Shaping a minibinder against an excisionase-family DNA-binding protein

The surface covered by the binder ran from a loop near the target's amino terminus across a set of helices, where aliphatic side chains lay among polar and charged ones. It belonged to an excisionase-family DNA-binding protein from Nitrobacteraceae, and the sequence used may be one domain of that protein.

The target sequence was: MSPSQAIALEAPLVASPNQAMKTLLVSRETLYKLINAGELESYTEGKSRRITVASIDAYVKRRLATEAQRRADRGAARGGAAA

The starting minibinder, 94 residues long, was: SQETEDSDIPLAIALLILERHAKEYPEAMFDAAVRLADLVVENVRSYSLPDLDSLAAALERLAEGAEPGDPELARRYRRLRREFLRGARRALSQ

Here is the predicted structure of the unmutated complex.
């Protein structure tokens, strides 16, 4: 077994809505918009909703890729030498 | 005890995401680390000392990972770590 510190750093498989909101720095409205659009995967267990950490990570990766594309598009539009 | 579930940012999740994407997206992940550190300091009383230690250790690990290819980024992570620890101490002494 890894040291307690290493286990404390191991991410859980699922997050609560509040945990997902804080991790993603989004409002509750935005979180549920993402869930309803299928961008985040979740299920209900009793009265509690669980959002999968894998889907949170995948969403962050898509947002990073989108931002990188926006920067590339702006660089191409500014194209410097061409315009 | 009442701060161990929904009142805390799940640092393990946030730190996993930061470390997983830091090499490919170094600017975005450093900015995210700054925002995370600021949010934790603003809510310092909601976190245990082990949580604060975990964040500081992760910032050092991010610095170590950056150092071979981007020593300037490594210095920025170490500066962030120092500022985080100073800010947390200041907030706790209020």
């Amino acid at each position: 077994m890894s040291p307690s510190q290493a286990i404390a750093l191991e991410a859980p498989l699922v997050a609560s809505p509040n945990q997902a909101m804080k991790t993603l720095l989004v409002s509750r409205e935005t979180l549920y918009k993402l869930i309803n659009a299928g961008e985040l995967e979740s299920y209900t267990e009793g009265k509690s909703r669980r959002i999968t950490v894998a889907s949170i990570d995948a969403y962050v990766k898509r947002r990073l890729a989108t931002e990188a594309q926006r920067r590339a598009d702006r660089g191409a539009a500014r194209g410097g030498a061409a315009a | 005890s009442q701060e161990t579930e929904d009142s805390d940012i799940p640092l393990a999740i946030a730190l996993l995401i930061l470390e997983r994407h830091a090499k490919e997206y170094p600017e975005a992940m450093f900015d995210a680390a700054v925002r995370l550190a600021d949010l934790v300091v603003e809510n310092v009383r909601s976190y245990s000392l082990p949580d604060l230690d975990s964040l500081a250790a992760a910032l050092e690990r991010l610095a170590e990972g950056a150092e071979p290819g981007d020593p300037e980024l490594a210095r920025r992570y170490r500066r962030l770590r120092r500022e985080f620890l100073r800010g947390a101490r200041r907030a706790l002494s209020q």

All the structures and binding outcomes here were computed, and none was checked by experiment.

In the starting model, the binder's first helix supplied most of the interface, from Asp6 beside target Ser16 to Arg20 and His21 at target Asp57. The following loop and second helix reached target Leu64 and Arg71. Each step made one mutation in the best design so far, which I will call the template.

We began with A12K, in the binder's first helix, and it was predicted to be neutral. The alanine had rested against target Leu9 and Ala11, whereas the lysine only grazed target Glu10. The binder shifted, and its Leu16 lost touch with target Ala11, so these loop contacts seemed to count for little. The template stayed as it was.

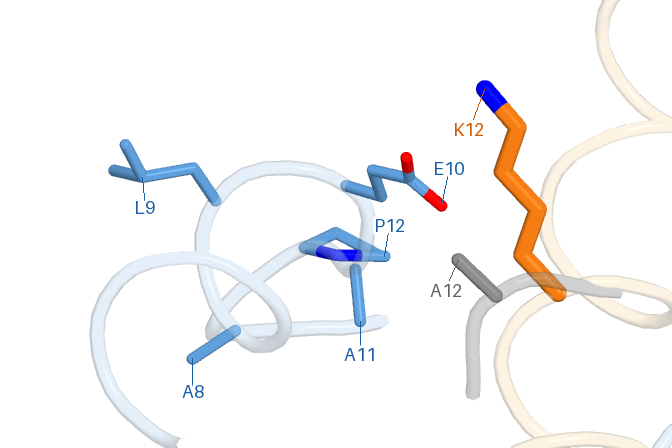
A12K is shown near target Leu9, Glu10 and Ala11, with the old side chain in gray, the new one in orange and target residues in blue. The close-ups each come from a single predicted structure, whose polar contacts are dashed; a bond that most other predictions lack is treated as absent in the text.

Next door, I13F was predicted to be severely damaging. The isoleucine had packed against target Pro12 and Val53, and with phenylalanine the binder could not be placed reliably. A rigid aromatic ring may have been too large for that space. The template kept Ile13.

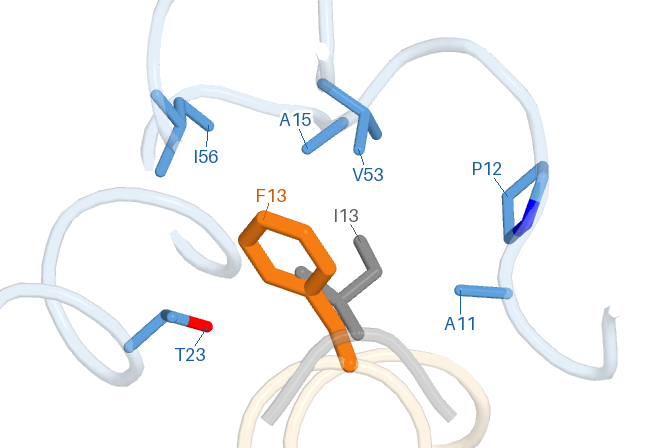
I13F is shown among target Pro12, Thr23, Val53 and Ile56.

With D6W, predicted affinity was about the same. The aspartate had hydrogen-bonded to target Ser16 and touched Asn18, while the tryptophan lay against target Lys22. Elsewhere, binder Ile9 met target Pro12, and binder Arg61 formed a hydrogen bond to the backbone of target Ser4. The gains may simply have balanced the losses, and the mutation was not kept.

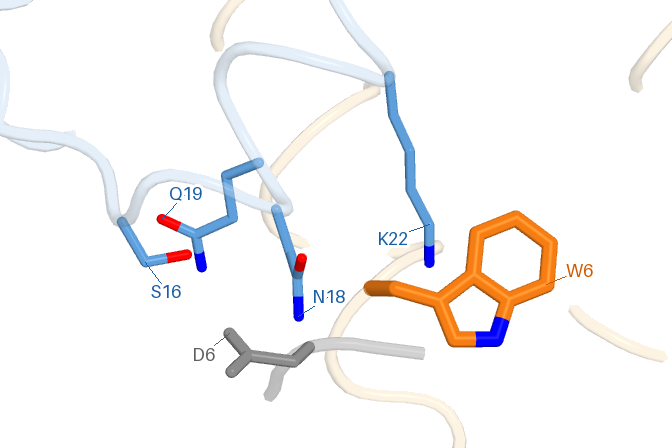
D6W appears with target Ser16, Asn18, Gln19 and Lys22.

The next step, I9Q, was inferior by the score and was set aside. The isoleucine had only brushed target Lys22, and the variant had no dependable pose, so the contacts did not explain the loss. Perhaps a polar amide suited this edge of the interface less well than an aliphatic side chain.

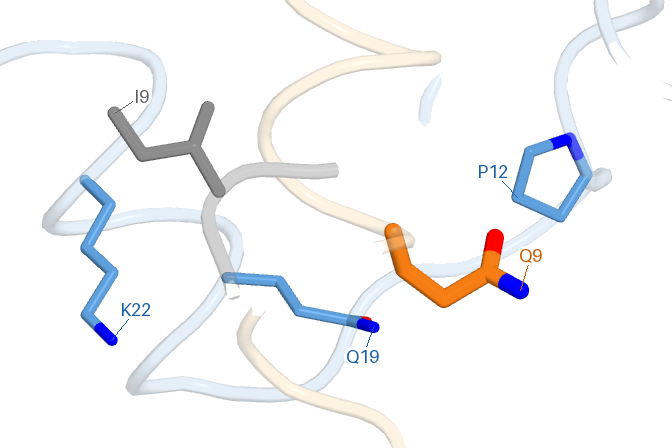
The I9Q variant is laid onto the earlier design's pose, near target Pro12, Gln19 and Lys22.

Back at binder position 12, A12E left the modelled interaction essentially unchanged. Glutamate kept the alanine's contact with target Ala11 and lost the one with Leu9. Since both charges had now been tolerated, this position probably had little electrostatic role. Alanine remained in the template.

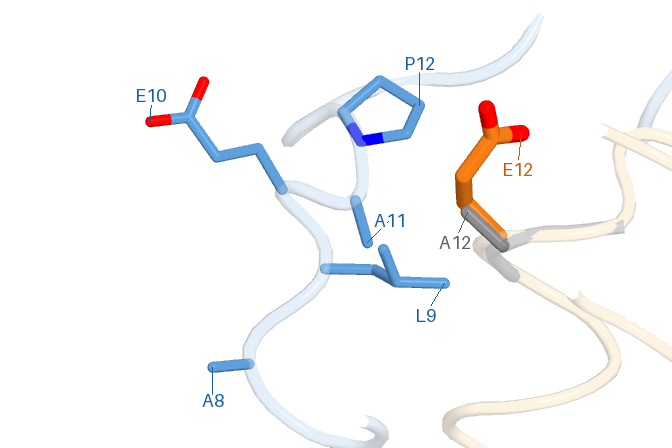
A12E is shown beside the target stretch from Ala8 to Pro12.

One helical turn along, L16Q was predicted to be tolerated. Glutamine lay against target Ala11 as leucine had, suggesting that this contact did not need a hydrophobic residue. Binder Asp6 gained a hydrogen bond to target Gln19, and binder Ile9 reached target Pro12, but with no net advantage the template stood.

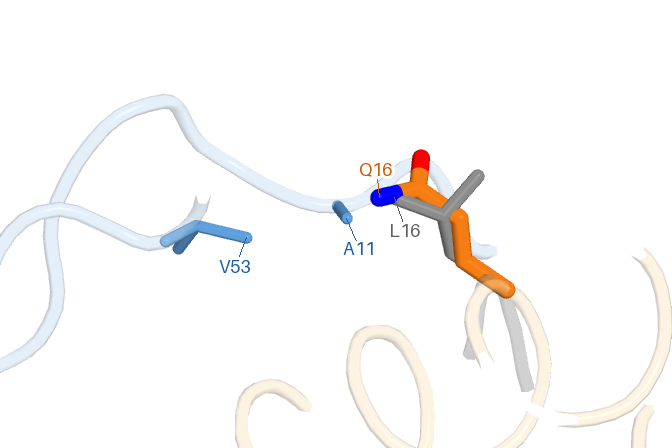
L16Q is shown with target Ala11 and Val53.

Then came P10G, and predicted affinity was much higher. The proline had leaned on target Gln19, whereas the glycine made a backbone hydrogen bond to target Thr23. The pose shifted: binder Asp6 now packed against and hydrogen-bonded to target Gln19, binder Ser7 gained a hydrogen bond to target Lys22, and binder Ala12 left target Leu9. Proline lacks a backbone amide hydrogen and tends to distort a helix. Glycine is no great helix former either, but removing the ring plausibly freed the backbone and let it approach the target. This variant became the template.

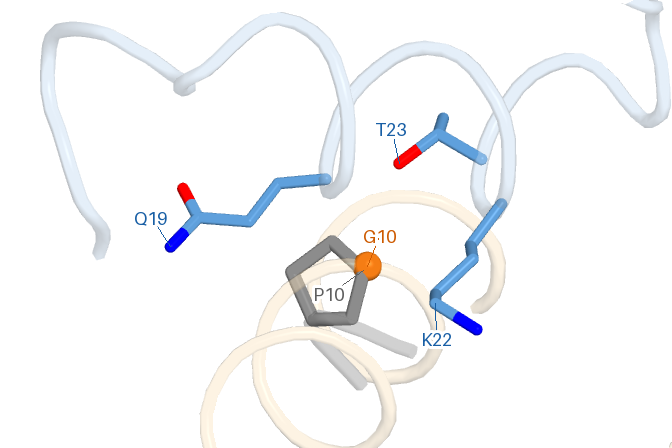
P10G is shown facing target Gln19, Lys22 and Thr23.

On that template L16Q was tried again, and it was predicted to be neutral. Leucine now only skimmed target Ala11, and glutamine made similarly faint contact with target Ala11 and Val53. The position looked peripheral in both settings, and Leu16 stayed.

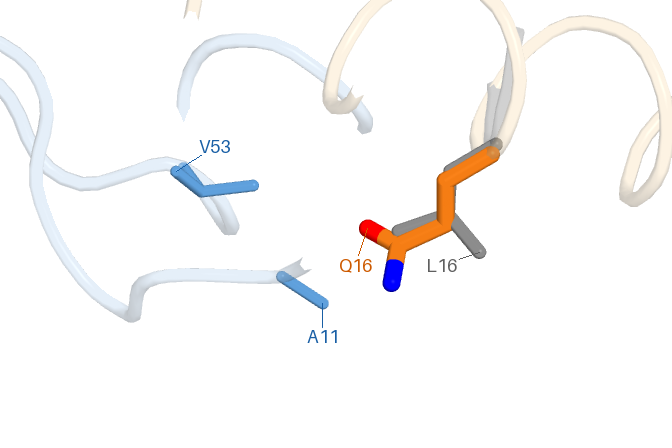
L16Q, in the Gly10 design, appears beside target Ala11 and Val53.

A14K made the modelled interaction far weaker. The alanine's methyl group had sat against target Thr23, and the lysine variant gave no trustworthy pose. A long, charged side chain probably had no room there, and nearby target Lys22 may have added repulsion. The mutation was dropped.

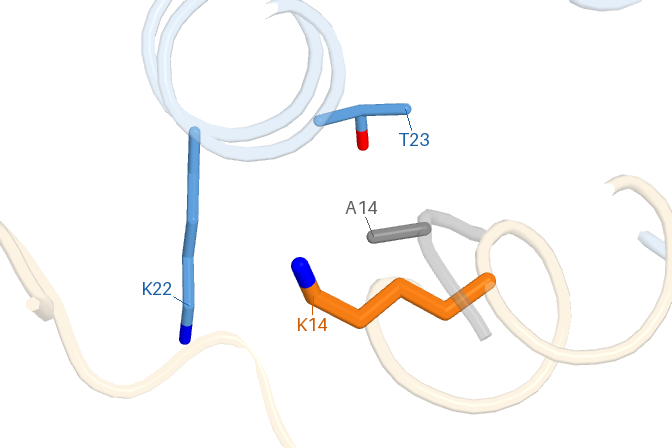
A14K is shown with target Lys22 and Thr23.

The following mutation, S7Y, was predicted to be deleterious. Serine had both touched target Lys22 and hydrogen-bonded to it; tyrosine preserved the packing without the bond. Its hydroxyl sits much farther from the backbone, and presumably overshot the spot where serine's had been useful. Ser7 was retained.

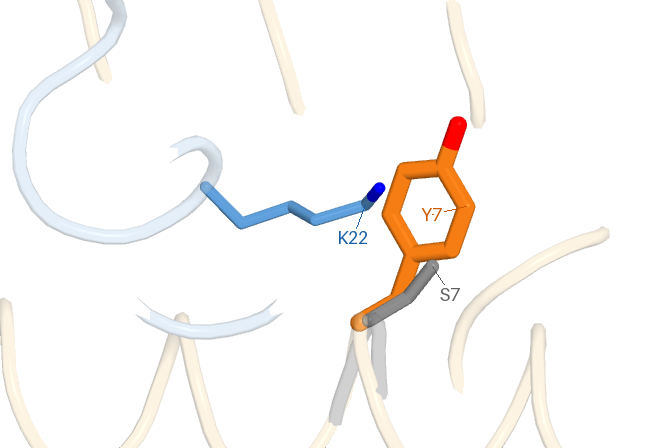
S7Y is shown next to target Lys22.

At binder position 14 again, A14L was far inferior by the score. Leucine kept the alanine's contact with target Thr23 and also reached target Leu25, so extra hydrophobic contact was no guarantee of improvement. With both lysine and leucine faring badly, size was the likely common cause: a larger residue may have propped the helix away from the target. The template kept its alanine.

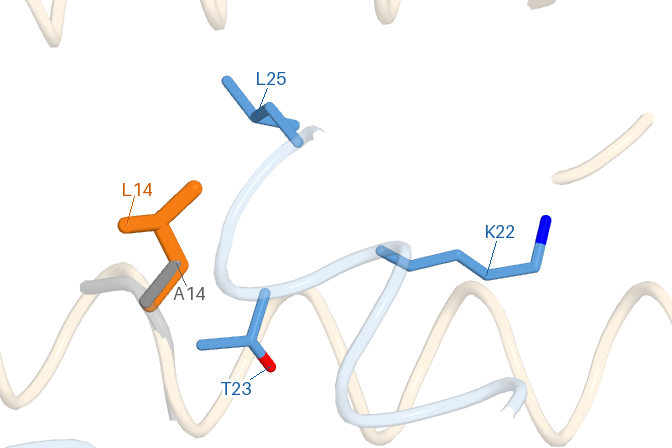
A14L appears with target Lys22, Thr23 and Leu25.

For I9F, predicted affinity was much lower. In this template the isoleucine rested on target Gln19, and with phenylalanine no convincing arrangement of the complex emerged. Taken with the earlier glutamine, this suggested a preference for isoleucine's aliphatic shape, since hydrophobicity alone was not enough. Ile9 stayed in place.

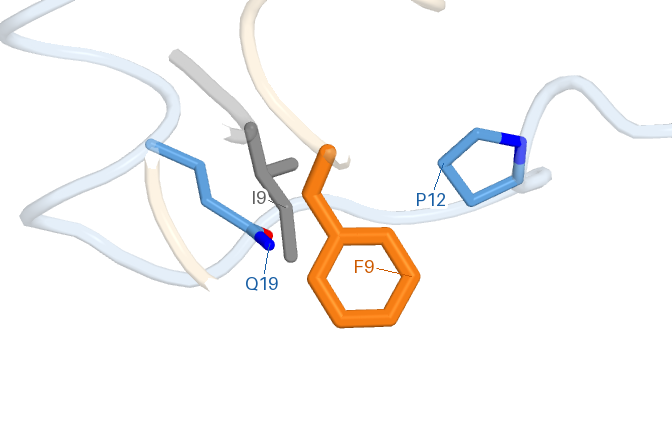
I9F is shown near target Pro12 and Gln19.

In the binder's second helix, M29V was predicted to be beneficial. Valine packed against target Leu64, as methionine had, but the binder settled differently. Its Ala28 came onto target Leu64 and Glu67, and its Tyr25 onto target Lys61, while its Ser7 lost packing against target Lys22. The shorter side chain may have let its neighbors draw closer to the target helix. Val29 joined Gly10 in the template.

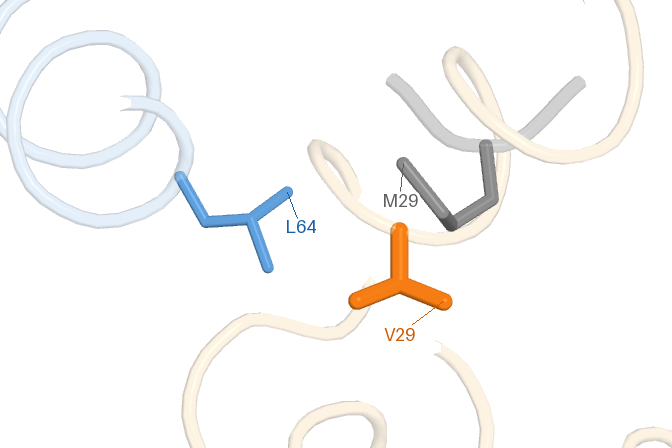
M29V is shown against target Leu64.

H21Y, in the first helix, came out level by the score. Tyrosine reproduced the histidine's hydrogen bond to target Asp57 and its contacts with Lys61 and Leu64, and added packing against Asp57. Either polar ring seemed able to do the job, and His21 was kept.

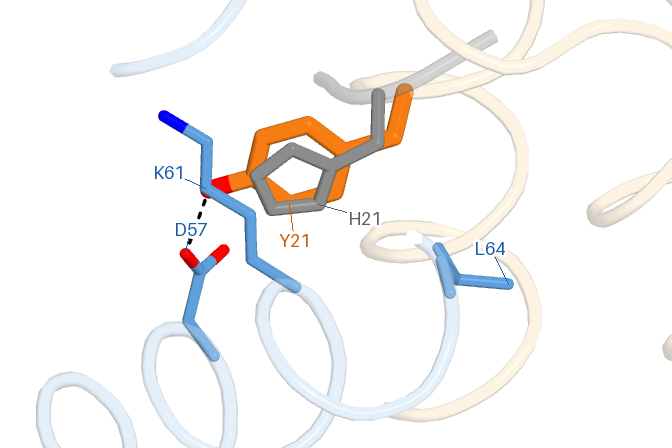
H21Y is shown among target Asp57, Lys61 and Leu64.

With A28P, the modelled interaction was about as strong as before. Proline extended the alanine's contacts with target Leu64 and Glu67 to Ala68 and Arg71, while binder Leu16 parted from target Ala11. Proline is often accommodated near the start of a helix, which may explain why it did no harm here. The template was unchanged.

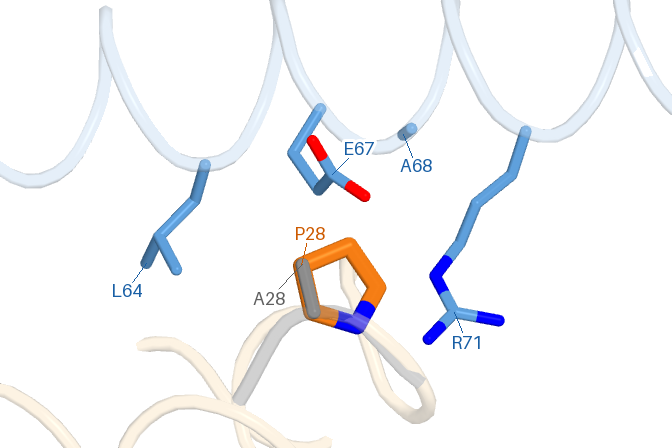
A28P appears with target Leu64, Glu67, Ala68 and Arg71.

I13T was predicted to be tolerated. Isoleucine had touched target Pro12, Thr23 and Val53, and threonine held on only to Thr23. Set beside the phenylalanine result, albeit from an earlier template, this implied that avoiding bulk mattered more than filling the site; threonine is smaller and shares isoleucine's beta branch. It was not carried forward.

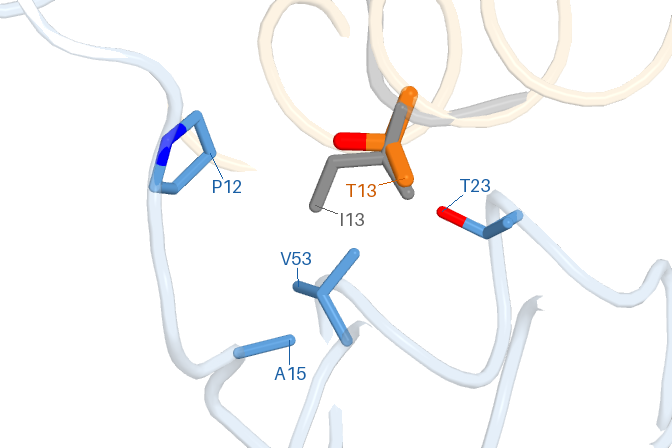
I13T is shown with target Pro12, Ala15, Thr23 and Val53.

Another step, A28L, made little difference to predicted affinity. Leucine kept target Leu64 and Glu67 and added Ala68 and Arg71, and binder Ser7 regained its packing against target Lys22. However, binder Glu27 lost its contact and salt bridge with target Arg71, and binder Tyr25 left target Lys61. The new packing apparently only paid for what it displaced, so Ala28 remained.

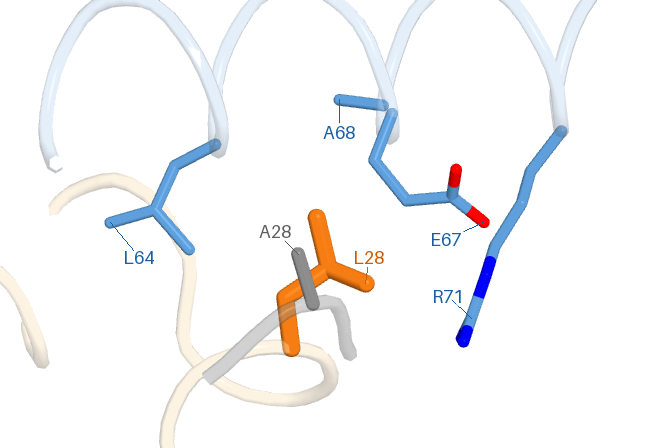
A28L is shown beside target Leu64, Glu67, Ala68 and Arg71.

In the binder's third helix, P50L was predicted to be neutral. Proline had touched target Ser2, while leucine found no consistent partner. A contact so near the end of the target chain probably contributed little, and the mutation was not adopted.

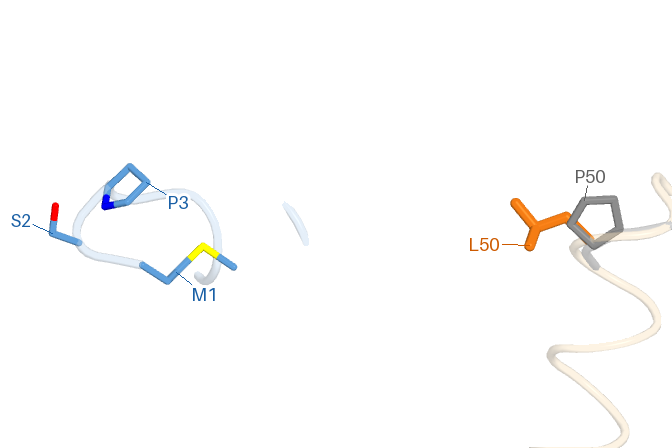
P50L is shown near target Met1, Ser2 and Pro3.

The best design of the series therefore carried P10G and M29V. It was far superior to the start by the score, and its interface was predicted with confidence.

Its sequence was: SQETEDSDIGLAIALLILERHAKEYPEAVFDAAVRLADLVVENVRSYSLPDLDSLAAALERLAEGAEPGDPELARRYRRLRREFLRGARRALSQ

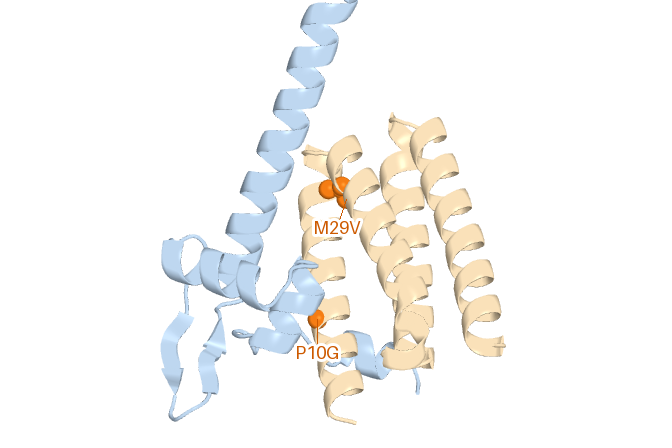
The whole final complex is shown with the target in pale blue, the binder in pale orange and the changes from the start, P10G and M29V, as orange spheres.

So what did this target want from a binder? Above all, the predictions favored a first helix lying close against target Gln19, Lys22 and Thr23. On the binder, that meant glycine over proline at position 10, a small alanine at 14, an aliphatic isoleucine at 9, a short hydrogen-bonding serine at 7, and a modest, branched residue such as isoleucine or threonine at 13.

Farther along, the favored model set binder Ile17 against target Ile56 and Val60, binder Tyr25 against target Lys61 and Leu64, and binder Leu36 and Leu39 against target Leu25. Salt bridges joined binder Arg20 to target Asp57, and binder Glu27 and Asp31 to target Arg71. None of those binder positions was varied, so their importance rested on the model alone. Around target Leu64, the predictions accepted histidine or tyrosine at binder position 21 and preferred compact valine to methionine at 29.

Binder positions 6, 12, 16, 28 and 50 tolerated the mutations tried, without gain. What the predictions advised against was a long side chain at 14, an aromatic ring at 7, 9 or 13, glutamine at 9 and proline at 10, all in the stretch where a close fit seemed to matter more than added contact.